Binder design against a bacterial SnoaL-like domain-containing protein

The starting design is a 65-residue helical minibinder that rests its second helix against helices and a strand of the target, a bacterial SnoaL-like domain-containing protein. Nothing here is measured in a laboratory: the structures and the effects on binding are all computed.

Target sequence: MTDAQHIYEAWHTAAKNRDTAALIDLYHDDAEFESPLVPVIMARASGVLRGRAEIEAFLAEGTRRRPNELVRWYRDGRYLASGNLLVWEYPRQTPDGEQVDILELMELADGKIRQHRIYWGWFGTQMLVASALAKQA

Starting binder sequence: MKELTKEFKEMLKKHKIKVKDLPEKLLLGDMSEEAAKEIRYFRKKFKKEYGMKIINVVVEILRQQ

Predicted starting complex, target first:
């Protein structure tokens, strides 16, 4: 089993089970994490988290704030790996029945996640912009 | 469209959801299943009658305040 396959399977299992402890165990001590949701969930200007403590706080708060089970679309068994790079897509459905397309990229080192970047497609970006504008109104 | 929008706002109030908070709650899934079901009902109606997604309705409501 490659490091990419192990991280892919372990991450998805932990995420499906909402197991924040298992999720954070996959990250390197000085991992960097970037997501469009970081400012929303952590109420901060930057979308970048550094170190396991910040990442754990984000994962825990994100889990707490998402009590509603959403229909998730996983590209099961479909990931791309090249060297230490791991990439996959998963769309997910919003409560109003729309689809947010998401691509996740991980850079692995020493069998752990060293870098994790989350990219959104157009609809998710549109929702994020609308959320920011609604708060300024 | 005014009557449907009024019903939508009343539904949100029943679930204690402010219109300005709805985009974030939709992004996070931060609502009850009951609220989500009602929002999908209104999504169908706004889409069929006016060609609008819920997010478009929210932006329009906020513009008029």
């Amino acid at each position: 089993m490659t490091d990419a396959q192990h991280i892919y399977e372990a991450w998805h299992t932990a995420a499906k089970n909402r197991d924040t402890a298992a999720l954070i165990d996959l990250y390197h001590d000085d991992a960097e994490f970037e997501s469009p949701l970081v400012p929303v969930i952590m109420a901060r200007a930057s979308g970048v988290l550094r170190g396991r403590a910040e990442i754990e706080a984000f994962l825990a708060e994100g889990t707490r704030r998402r009590p509603n089970e959403l229909v998730r679309w996983y590209r099961d068994g479909r990931y791309l790996a090249s060297g230490n790079l791991l990439v996959w897509e998963y769309p997910r459905q919003t409560p109003d029945g729309e689809q947010v397309d998401i691509l996740e990229l991980m850079e692995l080192a020493d069998g752990k996640i060293r870098q994790h970047r989350i990219y959104w497609g157009w609809f998710g970006t549109q929702m994020l912009v609308a959320s920011a504008l609604a708060k300024q109104a | 469209m005014k009557e449907l929008t009024k019903e939508f706002k009343e539904m949100l109030k029943k679930h204690k959801i402010k219109v300005k908070d709805l985009p974030e709650k939709l992004l996070l899934g931060d609502m009850s299943e009951e609220a989500a079901k009602e929002i999908r009902y209104f999504r169908k109606k706004f889409k069929k009658e006016y060609g609008m997604k819920i997010i478009n309705v929210v932006v329009e409501i906020l513009r008029q305040q």

On the binder's second helix, Leu27 lies against target Trp120, Met127 and Leu128, while binder Leu28 meets target Leu37 and Ile41. Binder Glu24 forms salt bridges with target Arg65 and Lys135. The third helix, which carries binder Arg43, faces the target stretch from Pro95 to Glu98, and the fourth runs along target Met127, Ala130 and Ala134. Every swap below is in the binder, and each mutant is built on and compared with the running best, initially the starting design.

1. What does Glu24Gln do? Result: predicted affinity is lower. Glutamine still touches target Val40 and hydrogen bonds to target Arg65, but the salt bridges to target Arg65 and Lys135 are gone. A position between two basic side chains probably needs a full negative charge, and Glu24 stays.

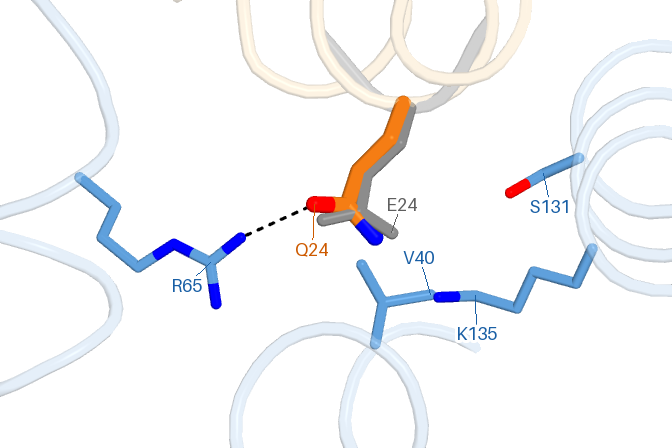
Glu24Gln near target Val40, Arg65 and Lys135, with the old side chain in gray, the new one in orange and target residues in blue. These views use one predicted model apiece and draw its polar contacts as dashes; the text counts only contacts that most of the models share.

2. How does Lys20Ala/Lys53Asp fare? Result: it is predicted to bind more weakly. Binder Lys20 only grazes target Ala134, whereas binder Lys53 has a salt bridge with target Glu98, and neither replacement holds a steady contact. Putting an acid near that glutamate may be the cost, though the swaps are not tested separately. Neither is kept.

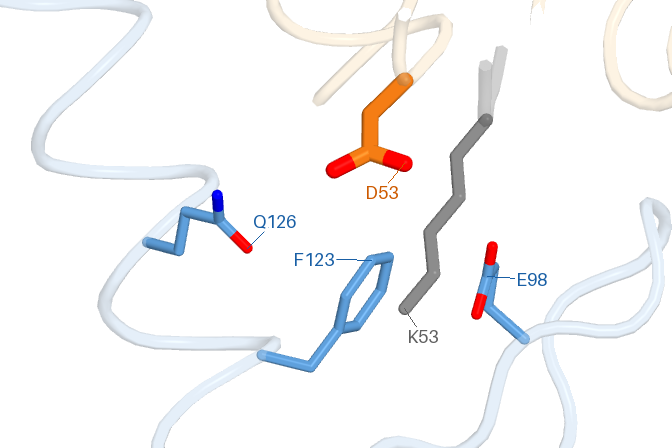
Lys53Asp with target Glu98, Phe123 and Gln126.

3. What comes of Pro23Leu/Ala36Gly? Result: a large predicted gain, and this mutant becomes the running best. Leucine keeps proline's contacts with target Ala130 and Ser131 and also reaches target Met127, while binder residue 36 remains at the fringe. Elsewhere, binder Asp21 gains a salt bridge to target Lys135, and binder Lys53 loses its bridge to target Glu98. Better coverage of a nonpolar surface by leucine is a plausible cause, but this pair alone cannot assign the credit.

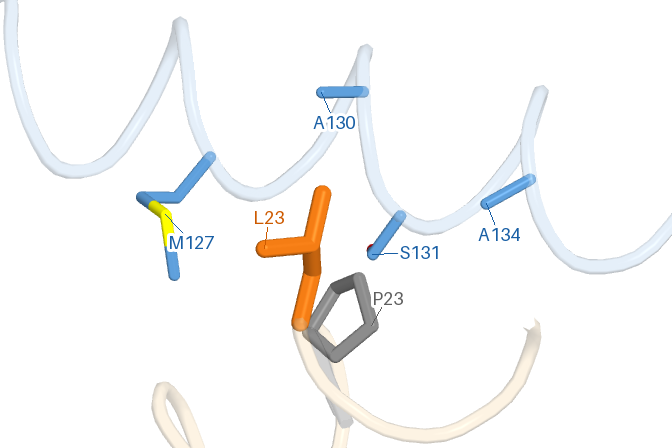
Pro23Leu beside target Met127, Ala130, Ser131 and Ala134.

4. Does Met31Val make a difference? Result: predicted affinity is about the same, so Met31 remains. Both side chains lean on target Pro95, suggesting that a shorter nonpolar group can serve at this loop position.

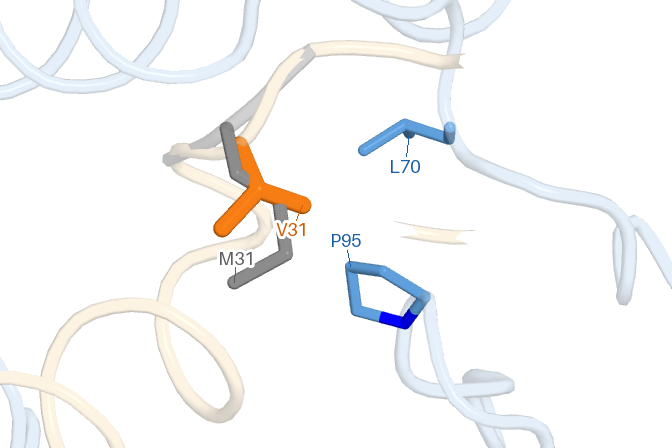
Met31Val with target Leu70 and Pro95.

5. What happens with Leu62Ala? Result: the prediction is essentially unchanged, and the swap is not adopted. On the fourth helix, alanine retains target Ala134 but no longer reaches target Ala137. Binder Arg63 takes over that contact and binder Val59 meets target Ala130, which may offset the smaller side chain.

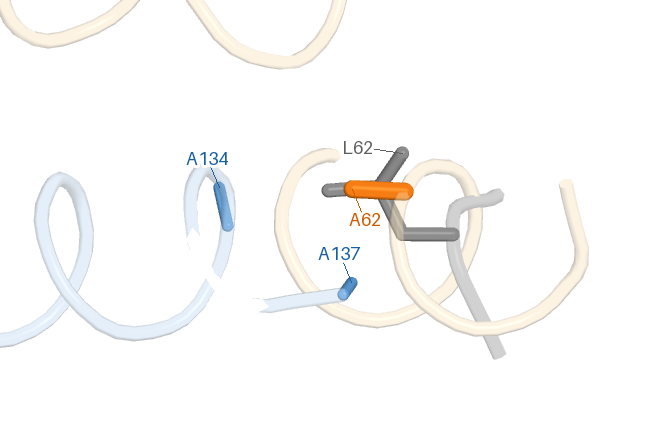
Leu62Ala next to target Ala134 and Ala137.

6. Where does Asp21Ile/Asp30Asn lead? Result: to a large predicted loss, and both aspartates stay. In the running best, binder Asp21 pairs with target Lys135, and binder Asp30, in a loop, pairs with target Arg65. The mutant cannot be placed reliably on the target, so its contacts are unknown. Removing both charges may be responsible, but the share of each swap is unclear.

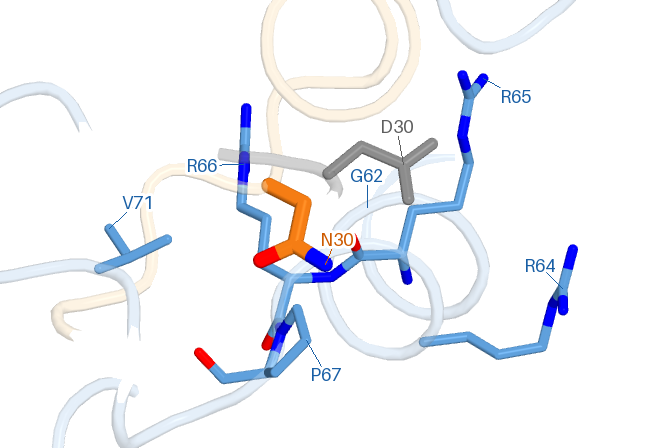
Asp30Asn, with the mutant laid onto the earlier design's pose, near target Arg64, Arg65, Arg66 and Pro67.

7. What about Leu23Ile/Asp30Ala? Result: computed binding holds level, and the running best stands. Isoleucine covers target Met127, Ala130 and Ser131 as leucine does, while alanine gives up the salt bridge to target Arg65. Unless the swaps offset each other, binder position 23 accepts either branched side chain and the charge at binder position 30 is dispensable.

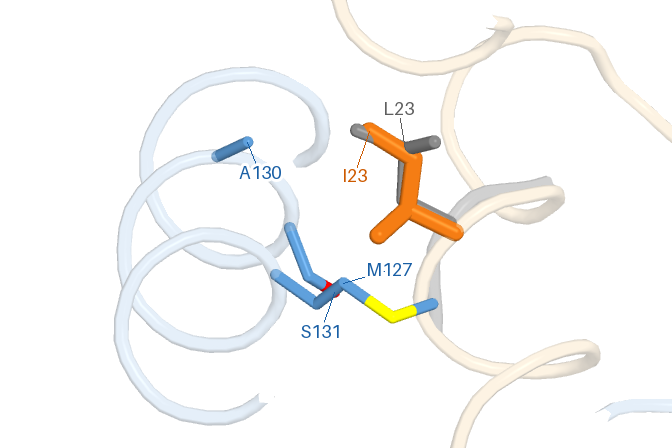
Leu23Ile beside target Met127, Ala130 and Ser131.

8. How does Gly29Thr/Ile55Trp compare? Result: it is computed to be strongly unfavorable and is dropped. In the binder loop, glycine hardly meets the target, whereas threonine presses against target Leu70 and Pro95. Tryptophan adds target Glu98 and Phe123 to isoleucine's contacts with target Gln126 and Met127. However, binder Arg43 loses its hydrogen bond to the backbone of target Asp96, so the extra bulk at either site may shift the third helix.

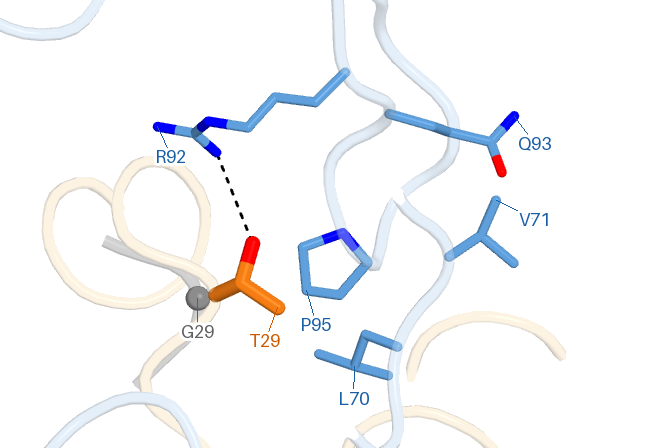
Gly29Thr among target Leu70, Arg92, Gln93 and Pro95.

9. What is the effect of Gly29Phe/Arg43Thr? Result: predicted affinity is far lower, and neither swap is carried forward. Phenylalanine lies against target Leu70 and the target stretch from Arg92 to Pro95. Threonine hydrogen bonds to target Asp96, but lacks arginine's bond to that residue's backbone and its salt bridge to target Glu98. Losing a positive charge at this acidic patch could be costly, as could losing glycine's flexibility.

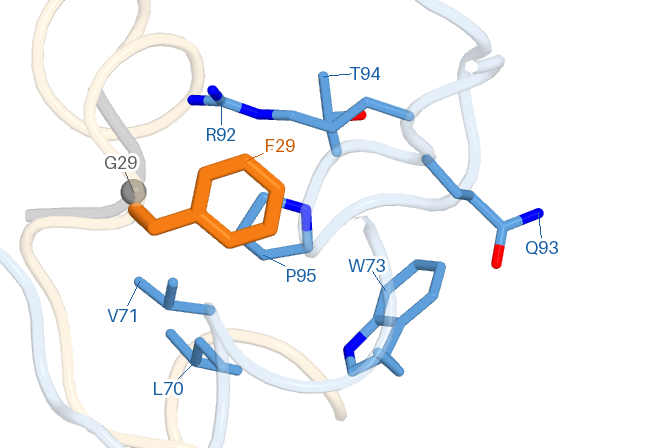
Gly29Phe among target Leu70, Arg92, Gln93, Thr94 and Pro95.

10. How does Asp30Glu/Ile55Arg turn out? Result: it is predicted to bind more tightly and becomes the running best. Glutamate preserves the salt bridge to target Arg65. Arginine lies along target Gln126, Met127 and Ala130 and adds a hydrogen bond to the glutamine, while binder Arg43 gains a salt bridge to target Asp96. A long side chain with a polar tip seems suited to the mixed surface facing binder position 55, though either swap could contribute.

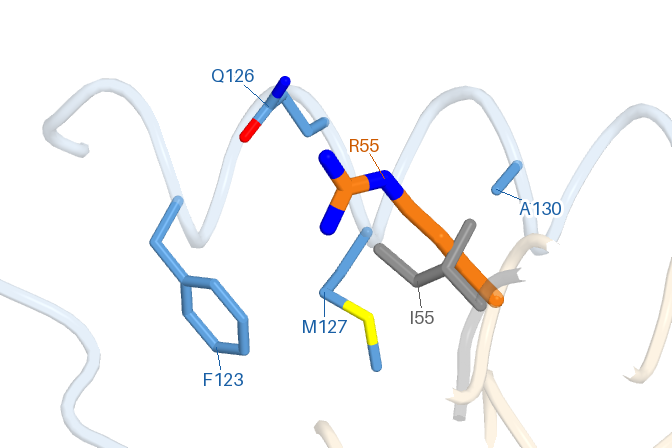
Ile55Arg with target Phe123, Gln126, Met127 and Ala130.

11. What follows from Leu27Asp? Result: a large predicted loss, so Leu27 stays. Aspartate still touches target Trp120 and Met127, but trades the nonpolar contact with target Leu128 for a hydrogen bond to its backbone. That bond probably cannot repay the cost of stripping water from a charge in such a hydrophobic spot.

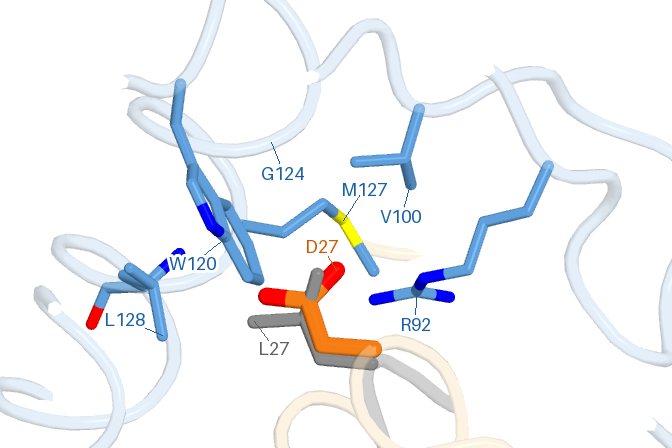
Leu27Asp among target Arg92, Trp120, Met127 and Leu128.

12. What does Lys20Asp/Gly29Asn bring? Result: the pair is computed to be unfavorable and is set aside. Aspartate loses lysine's hydrogen bond to the backbone of target Lys135. Asparagine gains hydrogen bonds to target Arg92 and the backbone of target Gln93. These apparently fail to make up for the loss of the lysine, the glycine or both.

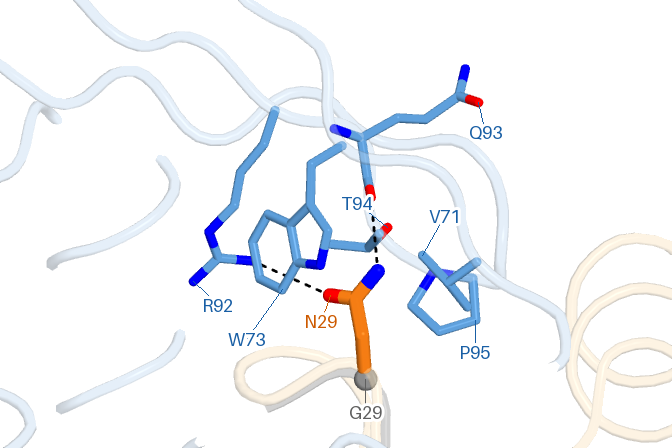
Gly29Asn near target Arg92, Gln93 and Pro95.

13. Does Lys20Arg/Arg55Lys change anything? Result: there is no clear predicted gain or loss, and the running best is retained. Binder Arg20 bonds to the target backbone at Ala137 instead of Lys135. Binder Lys55 still lies along target Gln126, Met127 and Ala130 but makes no hydrogen bond, which suggests that this bond is not essential.

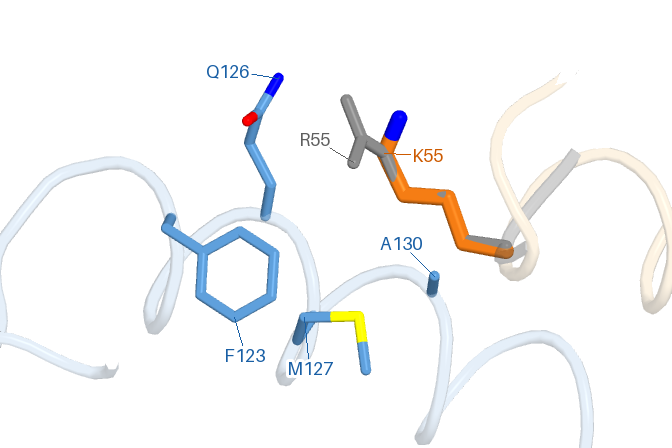
Arg55Lys with target Phe123, Gln126, Met127 and Ala130.

14. How does Gly36Tyr/Arg43Pro perform? Result: it is predicted to bind much more weakly and is discarded. Tyrosine reaches target Pro95, but proline gives up arginine's salt bridges to target Asp96 and Glu98 and its hydrogen bond to the target backbone. Binder Ile39 and Arg40 also lose touch with target Asp96. Proline may distort the third helix as well as remove a charge, although tyrosine could share the blame.

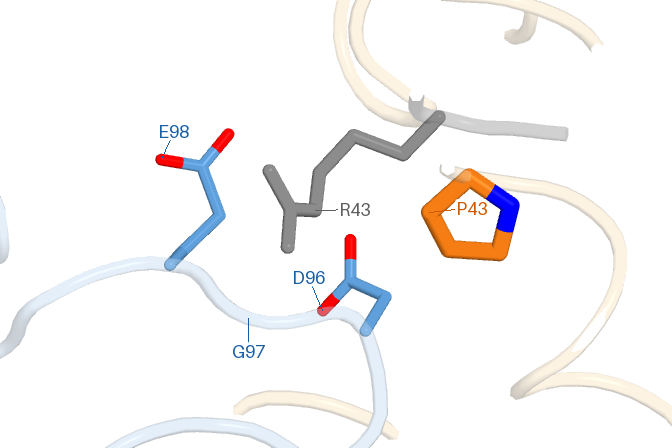
Arg43Pro beside target Asp96, Gly97 and Glu98.

15. What happens with Glu24Tyr/Gly29Asn? Result: predicted affinity falls sharply, and neither swap is kept. No dependable bound arrangement emerges, so new contacts cannot explain the drop. Tyrosine cannot supply glutamate's salt bridges to target Arg65 and Lys135, which fits the outcome of Glu24Gln, but the loop glycine is replaced too.

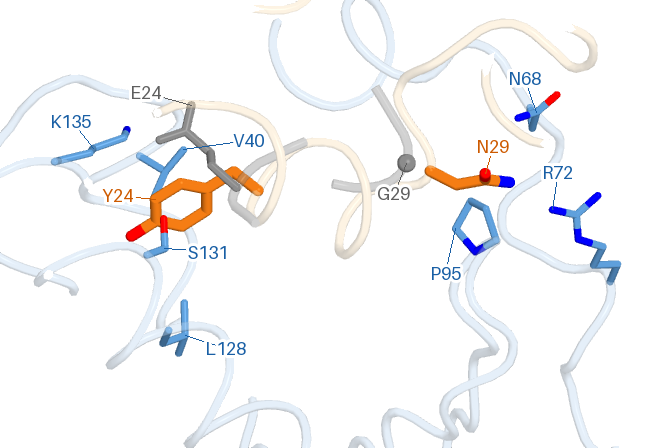
Glu24Tyr/Gly29Asn with target Val40, Pro95, Ser131 and Lys135.

16. What does Leu62Ala do on the present running best? Result: it is computed to be favorable, and the mutant becomes the running best. As in mutant 5, alanine keeps target Ala134, binder Arg63 picks up target Ala137, and binder Val59 meets target Ala130. This time the valine also reaches target Leu133. The smaller side chain may let the fourth helix settle closer, a benefit that seems to depend on Asp30Glu/Ile55Arg being present.

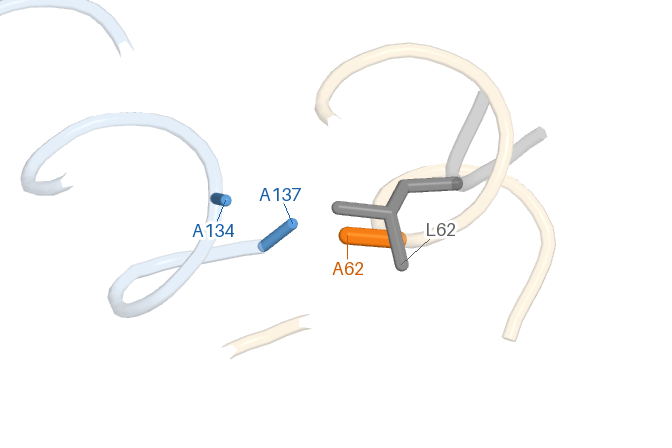
Leu62Ala alongside target Ala134 and Ala137.

17. How does Gly36Ala fare? Result: predicted binding is about the same, and Gly36 remains. Restoring the original alanine turns a glancing touch of target Pro95 into a steady contact, without evident benefit. This suggests that Pro23Leu supplies most of the gain in mutant 3, although the surrounding design now differs.

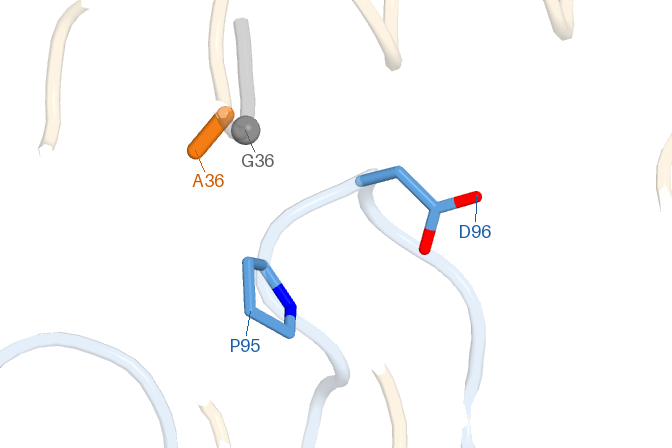
Gly36Ala near target Pro95 and Asp96.

The overall best is mutant 16, which carries Pro23Leu/Asp30Glu/Ala36Gly/Ile55Arg/Leu62Ala. It is predicted to bind far more tightly than the starting design, and its interface is modelled with confidence.

Final binder sequence: MKELTKEFKEMLKKHKIKVKDLLEKLLLGEMSEEAGKEIRYFRKKFKKEYGMKIRNVVVEIARQQ

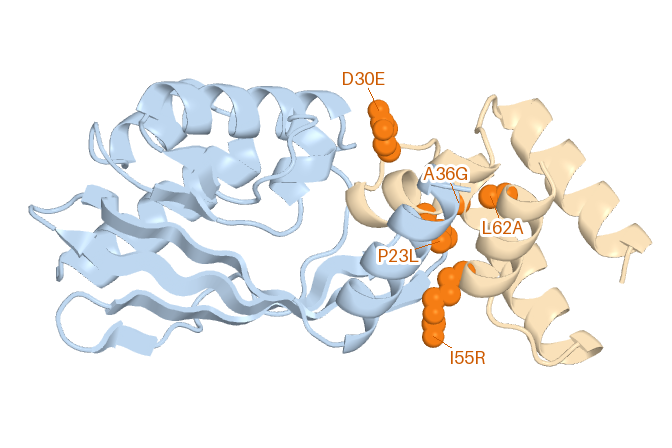
The whole final complex, with the target in pale blue, the binder in pale orange and side chains that differ from the start as orange spheres.

What does this target want from a binder? The predictions favor a nonpolar center on the second helix: leucine at binder position 27 against target Trp120, Met127 and Leu128, and leucine or isoleucine at binder position 23. Binder Leu26 and Leu28 complete that face, though neither is varied. Around it, they favor complementary charges, with binder Glu24 between target Arg65 and Lys135, and binder Arg43 at target Asp96 and Glu98. On the binder's fourth helix, arginine or lysine suits position 55, and alanine at 62 helps once Glu30 and Arg55 are in place. Binder positions 30, 31 and 36 tolerate some modest changes.

The predictions argue against putting an acid at binder position 27 or neutralizing binder Glu24. On the evidence of paired swaps, they also disfavor replacing binder Arg43, removing the acids at binder positions 21 and 30 together, and substituting binder Gly29. Every mutant lacking that glycine shows a predicted loss, even when its replacement makes new contacts.